# A helical minibinder against Solimonas DarP

The target was the dual-action ribosomal maturation protein DarP from Solimonas, possibly just one domain of it. The site in question was a largely helical surface with both charged and nonpolar side chains.

Target sequence: MLSFRPIMRRRKDPDFNPDEFYAGPSKSQVKRDMLGLQEMGTALGELPQERLDALEMDERLREAFVELKRLKNGEARRRHMQFIGKLLRDEDPEPFQRALADYKQGQTRAVQTLQELERWRQRLLADDKGLAAWLEAYPASDTPAFRKLVERARHELADDEEHGRGGSKGPYYRELFQAVREVLQKKDG

The starting binder had 67 residues: MARKLTPEEVERAAADYLDSFREKYAEVFEKIQGVPLRDDPRGQRDLDQEAAQFLAEFLASLEEASR

Predicted complex (target, then binder):
């Protein structure tokens, strides 16, 4: 049933009737909001305590995060995280969301860089389309030394597979990673 | 208003933060390179560079939050 009776909100303490209150969240929205708070509480629990101490929060919530760090495993920890999620309901979420974004962005950026280097290495090893894409993006890296390194890394990889060394990563394969890294680091400067 | 952290609290937060970062980096490095980071001196130097950048950003974030 589509419920579309609009309700003008003029009141502070009414007899609440869920079927007539459109300003409030739906049953599905309440469930999604609680899952979001539980996820935020879990992520905040991964922050260093000193980072949490720099945030303003109710003292009960602060004590709950301290206790969470003492809980190592299992059902007790999970129940405590649900309790933190309930306490977070009474907090302004914006400072916590910002703290999490800052913390995760640092970790994510370094890991994303490592994965980007690997994606480029695989593209360079795979074919000349990958090399062309790389040289279009980083034209200053188009040198005989770099092209020779790519060729040697491709030959090394093929030779290792032919001789049953496919589990090992050879020196040209590893050197290509470093060459790509150096190019990307100079662009940041 | 966020409270200011003592130098000791900053040092402890930085240490815990770096430990978590190093563990994640080492996990991904091993998947990509096929060897543990502890066995790759070049990778260890690269991690140290990333850790220094990461720490600088973390400390800047703490200074901003304590205003």
């Amino acid at each position: 049933m589509l419920s579309f009776r609009p309700i003008m909100r003029r009141r502070k303490d009414p007899d609440f009737n869920p079927d007539e209150f459109y300003a409030g969240p739906s049953k599905s929205q309440v469930k999604r909001d609680m899952l979001g708070l539980q996820e935020m509480g879990t992520a905040l629990g991964e922050l260093p305590q000193e980072r949490l101490d720099a945030l303003e929060m109710d003292e009960r919530l602060r004590e709950a995060f301290v206790e969470l760090k003492r809980l190592k495993n299992g059902e007790a920890r999970r129940r405590h995280m649900q309790f933190i999620g309930k306490l977070l309901r009474d907090e302004d979420p914006e400072p916590f969301q910002r703290a999490l974004a800052d913390y995760k962005q640092g970790q994510t950026r370094a890991v994303q860089t490592l994965q980007e280097l690997e994606r480029w290495r695989q593209r360079l090893l795979a074919d000349d389309k990958g090399l062309a894409a790389w040289l279009e993006a980083y034209p200053a890296s188009d040198t005989p030394a770099f092209r020779k390194l790519v060729e040697r890394a491709r030959h090394e990889l093929a030779d290792d597979e032919e001789h049953g060394r496919g589990g090992s990563k050879g020196p040209y394969y590893r050197e290509l990673f470093q060459a790509v890294r150096e190019v990307l680091q100079k662009k940041d400067g | 208003m966020a409270r200011k952290l003592t130098p000791e609290e900053v040092e402890r937060a930085a240490a815990d933060y770096l430990d978590s970062f190093r563990e994640k980096y080492a996990e991904v490095f091993e998947k990509i390179q096929g060897v543990p980071l502890r066995d790759d001196p070049r990778g260890q130097r690269d991690l140290d560079q990333e850790a220094a950048q990461f720490l600088a950003e973390f400390l800047a974030s703490l200074e901003e939050a304590s205003r």

Nothing was tested at the bench, so all structures and effects on binding here are a model's predictions. Each step was made on, and compared with, the best design so far, called the working design.

## Helix 1 and the start of helix 2

The first step, V28A in the binder's helix 1, scored below the starting design. Neither had a reliable pose on the target, so the cost of the smaller side chain could not be traced to a contact.

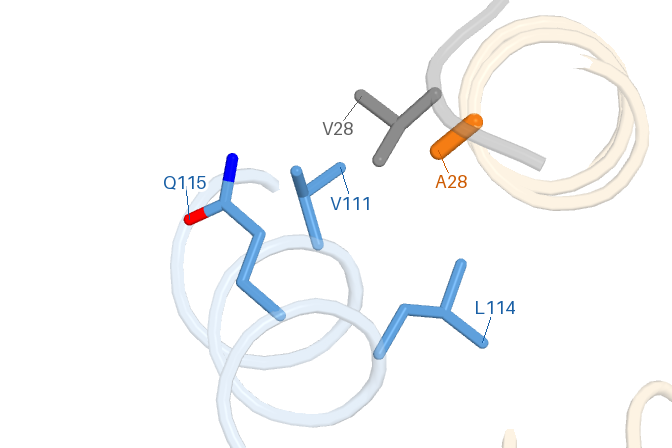
V28A beside target V111, L114 and Q115, with the old side chain gray, the new one orange and target residues blue. Throughout, dashed lines are the polar contacts of just the one model drawn; a bond that most other predictions lack is treated as absent in the text.

D46E, in helix 2, was inferior by the score. It lengthened the side chain and kept the charge, but the binder's placement was still too uncertain to explain the result.

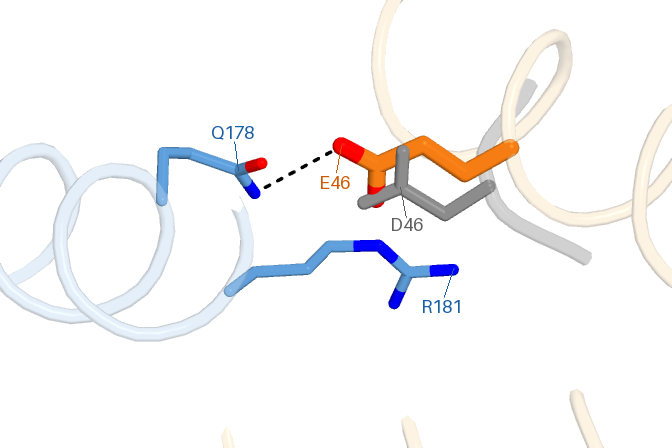
D46E with target Q178 and R181.

R42I, Q49E and E64A, made together in helix 2, scored far above the start. The binder now had a defined pose, with I42 against the target's Q178 and E49 in a salt bridge with its R181, while A64 made no lasting contact. Removing an arginine and adding an acid plausibly suited this arginine-rich patch, though no mutation could be credited alone. All three entered the working design.

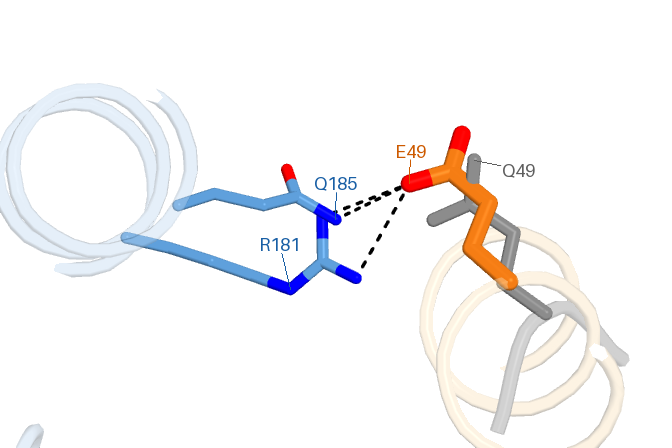
Q49E with target R181 and Q185.

K24Q, D46F and E57N together scored far below that design, and the pose became uncertain. K24 had lain against the target's Q107 and V111, and E57 had formed a salt bridge with its R109. D46 had hydrogen-bonded to target Q178 and held R181 through packing, a salt bridge and a backbone hydrogen bond. Losing both acids was a likely cause, although the effects could not be separated.

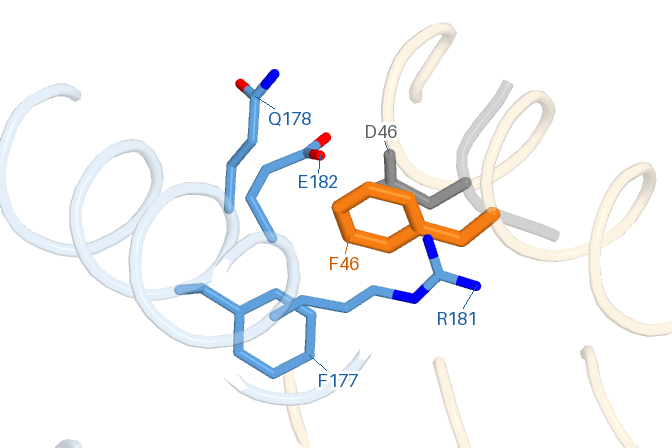
D46F with target F177, Q178, R181 and E182.

E49D was inferior to the working design by the score. The glutamate's salt bridge with target R181 gave way to a glancing contact. Since the charge was unchanged, aspartate was probably just too short.

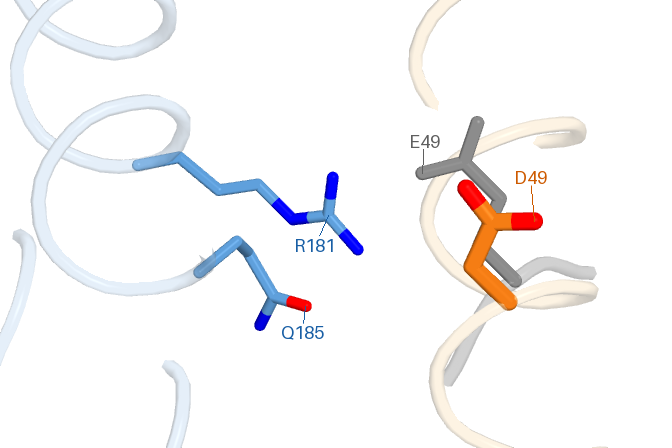
E49D with target R181 and Q185.

## The middle of the site and the connecting loop

With Y25F, the binder scored far below the working design and lost its defined pose. The tyrosine in helix 1 had rested on the target's A110 and L114. Phenylalanine should be able to pack similarly, so these contacts did not explain why the hydroxyl mattered.

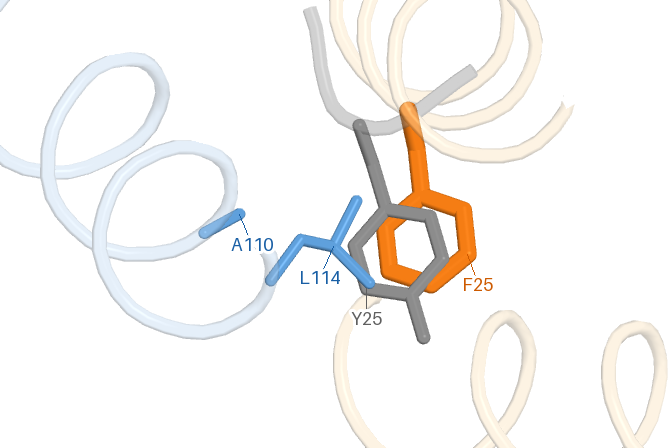
Y25F with target A110 and L114.

The combination of M1H, Q33Y and D40Y was far inferior by the score, with no reliable placement. M1 had made no stable contact. Q33, in helix 1, had hydrogen-bonded to target R121 and R174 and packed against R174 and F177, while D40 in the loop had paired with R174. Tyrosines may have been poor substitutes for these compact polar partners, but the step isolated neither.

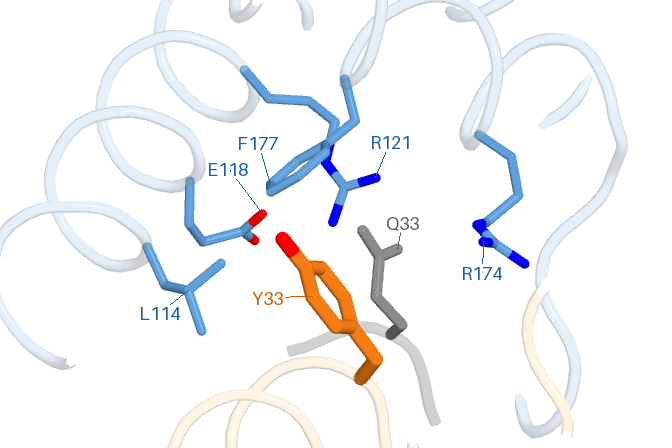
Q33Y, overlaid on the earlier design's pose, with target L114, E118, R121, R174 and F177.

V28A, now tried in a binder with a defined pose, scored about level with the working design and was not kept. Valine had packed on the target's V111 and L114, which alanine only grazed. That packing apparently contributed little in this background.

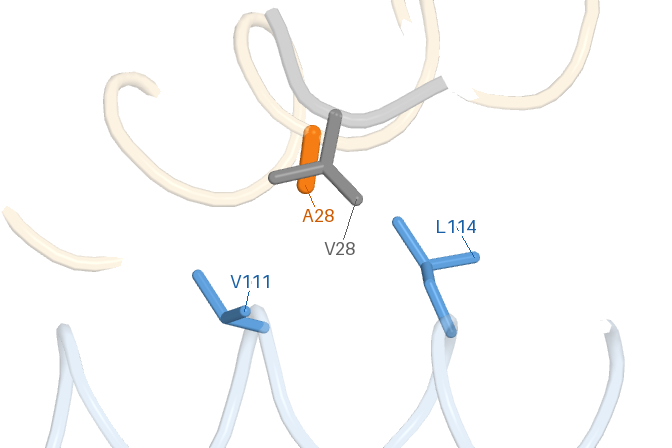
V28A with target V111 and L114.

L5W, Y25H and I32K jointly scored far below the working design, leaving the pose unresolved. L5 had only brushed target A54, but Y25 had covered A110 and L114, and I32 had packed on L114 and E118. Putting polar side chains on both of these contacts with the target's leucine may have spoiled a hydrophobic patch, even with E118 available to a lysine.

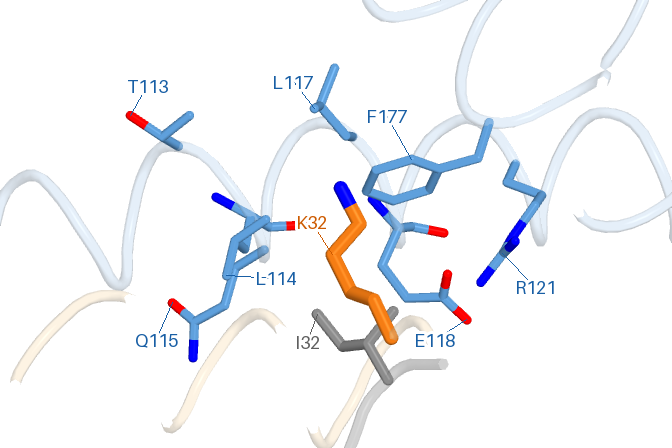
I32K, overlaid on the earlier design's pose, with target T113, L114, Q115, L117, E118, R121 and F177.

On its own, D40L proved far inferior by the score. Leucine could not replace the aspartate's salt bridge with target R174, and no dependable pose remained. This suggested that the loop's acid was an anchor, and that its loss could have sufficed to undo the earlier variant carrying D40Y.

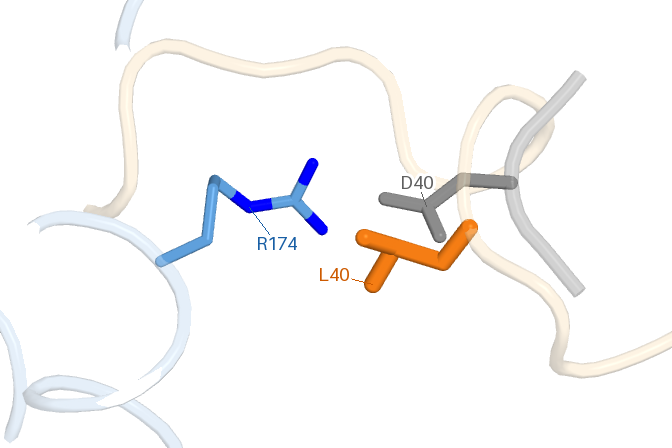
D40L, overlaid on the earlier design's pose, with target R174.

## The two ends of the interface

D16A, in helix 1, scored above the working design and was carried forward. The aspartate had packed on the target's P48. In a shifted pose, alanine lay against target R51, and the binder's Y17 gained a contact with target Q105. A small, helix-favoring residue may have let the helix settle better than an acid with no salt bridge.

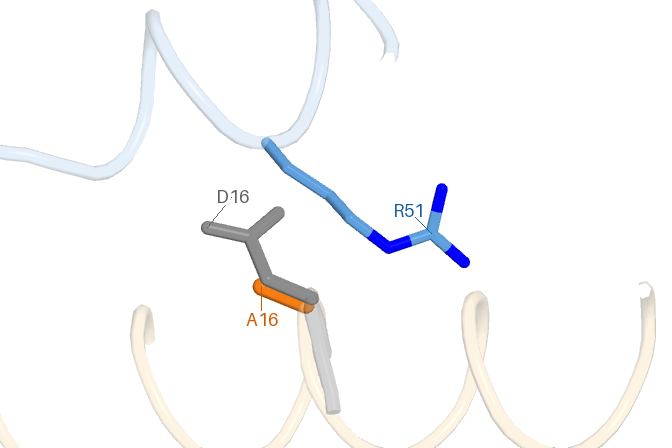
D16A with target R51, the old binder overlaid on the new pose.

Made together, I42L, D46Y and L62K scored far below the new working design and gave no trustworthy pose. I42 had packed on target Q178, while L62 had no persistent contact. D46 again lost the carboxylate that had engaged target Q178 and R181, making it the likeliest cause, though it was not changed alone.

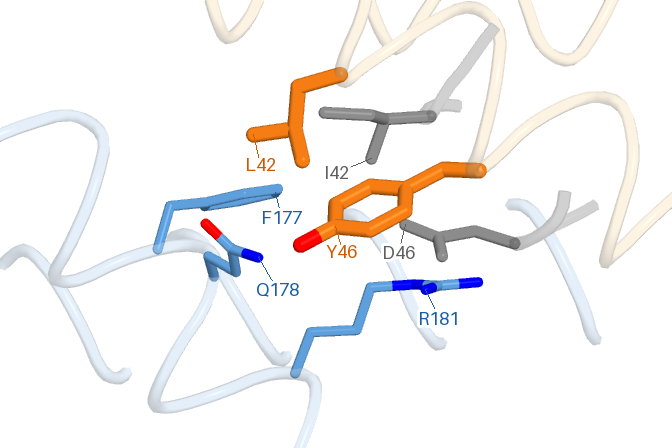
D46Y and I42L with target F177, Q178 and R181.

L47F, in helix 2, was superior by the score and joined the working design. Neither side chain made steady contact with the target, yet the pose moved. The binder's E9 and A13 came to rest on target E50, and its R12 formed a salt bridge there. Meanwhile Y17 left target Q105, and S20 lost its packing on target Y103 and its hydrogen bond to that residue's backbone. The effect was presumably indirect, perhaps through packing within the binder.

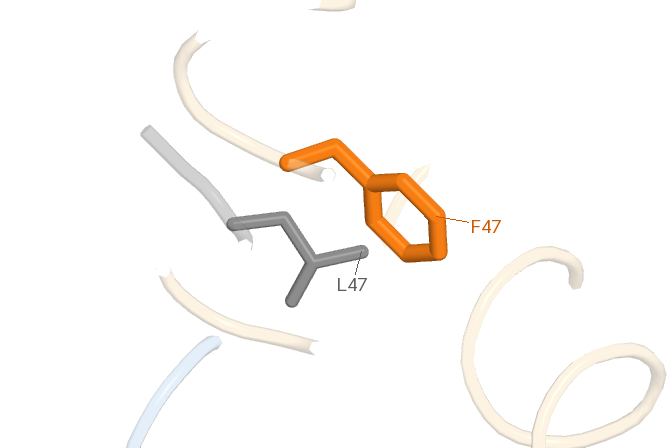
L47F, with no target residue near enough to be drawn.

R12Y scored below this design. The salt bridge with target E50 became simple packing, and the binder's F58 and L62 lost contact with target P48 and E50, respectively. A new salt bridge from binder R3 to target D53 evidently did not compensate.

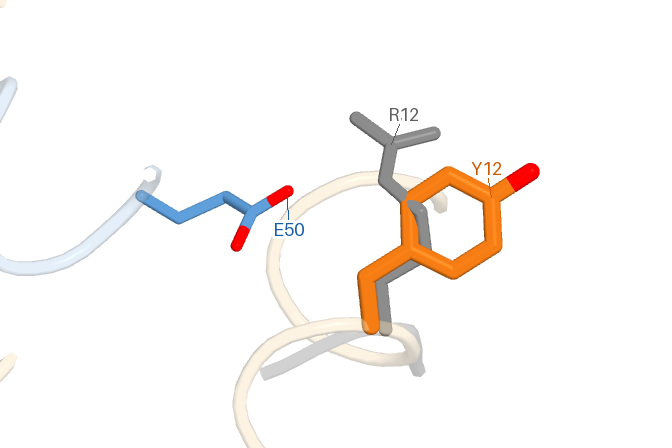
R12Y with target E50.

## The inward faces of the helices and the target's E50 edge

The step combining F21L, R45Y and F54N was far inferior by the score, and the pose was no longer defined. R45 had scarcely reached target Q178. F21 had lain across the target's G106, Q107 and A110, and F54 across G106 and R109. Glycine leaves room on a helix for a broad ring to lie close, and the smaller replacements probably covered it poorly, though neither was tested alone.

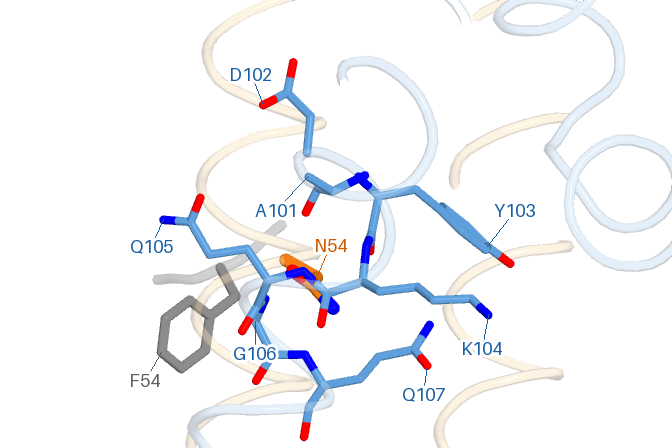
F54N, overlaid on the earlier design's pose, with target A101, D102, Y103, K104, Q105, G106 and Q107.

I32M, R45P and L62R together also scored far below the working design, with no settled pose. I32 had packed on target L114, E118 and F177, with a backbone hydrogen bond to R121. L62 by now lay on target E50 and R51. R45 had little contact to lose, but proline could have distorted helix 2, so the result said little about methionine or arginine individually.

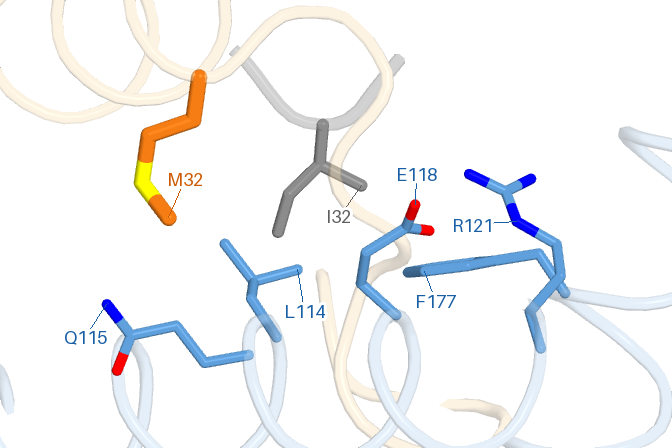
I32M, overlaid on the earlier design's pose, with target L114, Q115, E118, R121 and F177.

R12H scored roughly even with the working design, which stayed as it was. Histidine replaced the salt bridge with a hydrogen bond and packing on target E50, and binder S20 regained contact with target Y103. Set beside the tyrosine result, this suggested that a polar bond to the glutamate was enough, without a full charge.

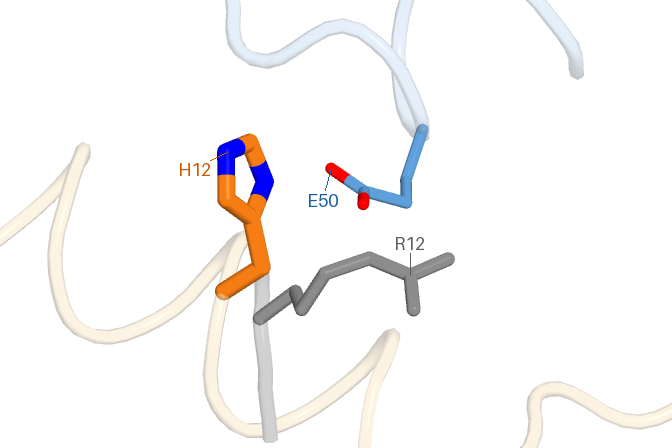
R12H with target E50.

## The interface as a whole

The best design carried D16A, R42I, L47F, Q49E and E64A. It scored far above the start and had a confidently predicted interface.

Final sequence: MARKLTPEEVERAAAAYLDSFREKYAEVFEKIQGVPLRDDPIGQRDFDEEAAQFLAEFLASLEAASR

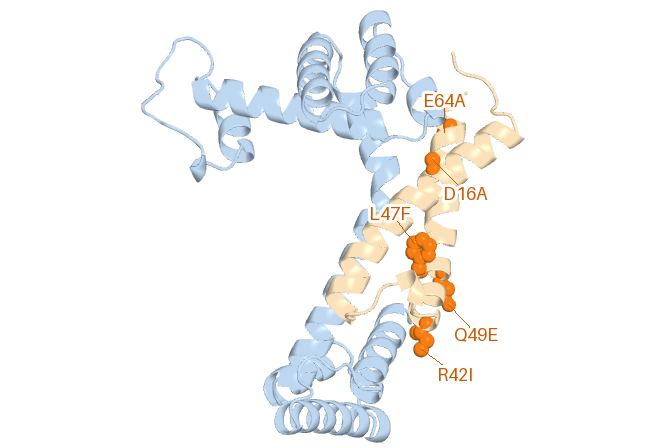
The final complex, with the target pale blue, the binder pale orange and side chains that differ from the start as orange spheres.

The predictions favored acids facing the target's arginines: binder D40 at R174, and binder D46, E49 and E50 at R181, with glutamate's reach preferred at 49. Alongside them, binder Q33 hydrogen-bonded to target R121 and R174, and I42 packed on Q178. In the middle, the favored design placed F21 and F54 over target G106, and Y25 and I32 against target L114, while position 28 tolerated valine or alanine once the pose was defined. At the far end, the model preferred alanine at binder position 16 and arginine or histidine at 12 to bond with target E50. It also preferred phenylalanine at 47, away from the target.

The clearest things to avoid, by these predictions, were leucine in place of D40 and phenylalanine in place of Y25, followed by aspartate at 49 and tyrosine at 12. With less certainty, because they came in combinations, the results also argued against aromatics at 33 or 46, lysine at 32, smaller side chains at 21 and 54, and proline within helix 2.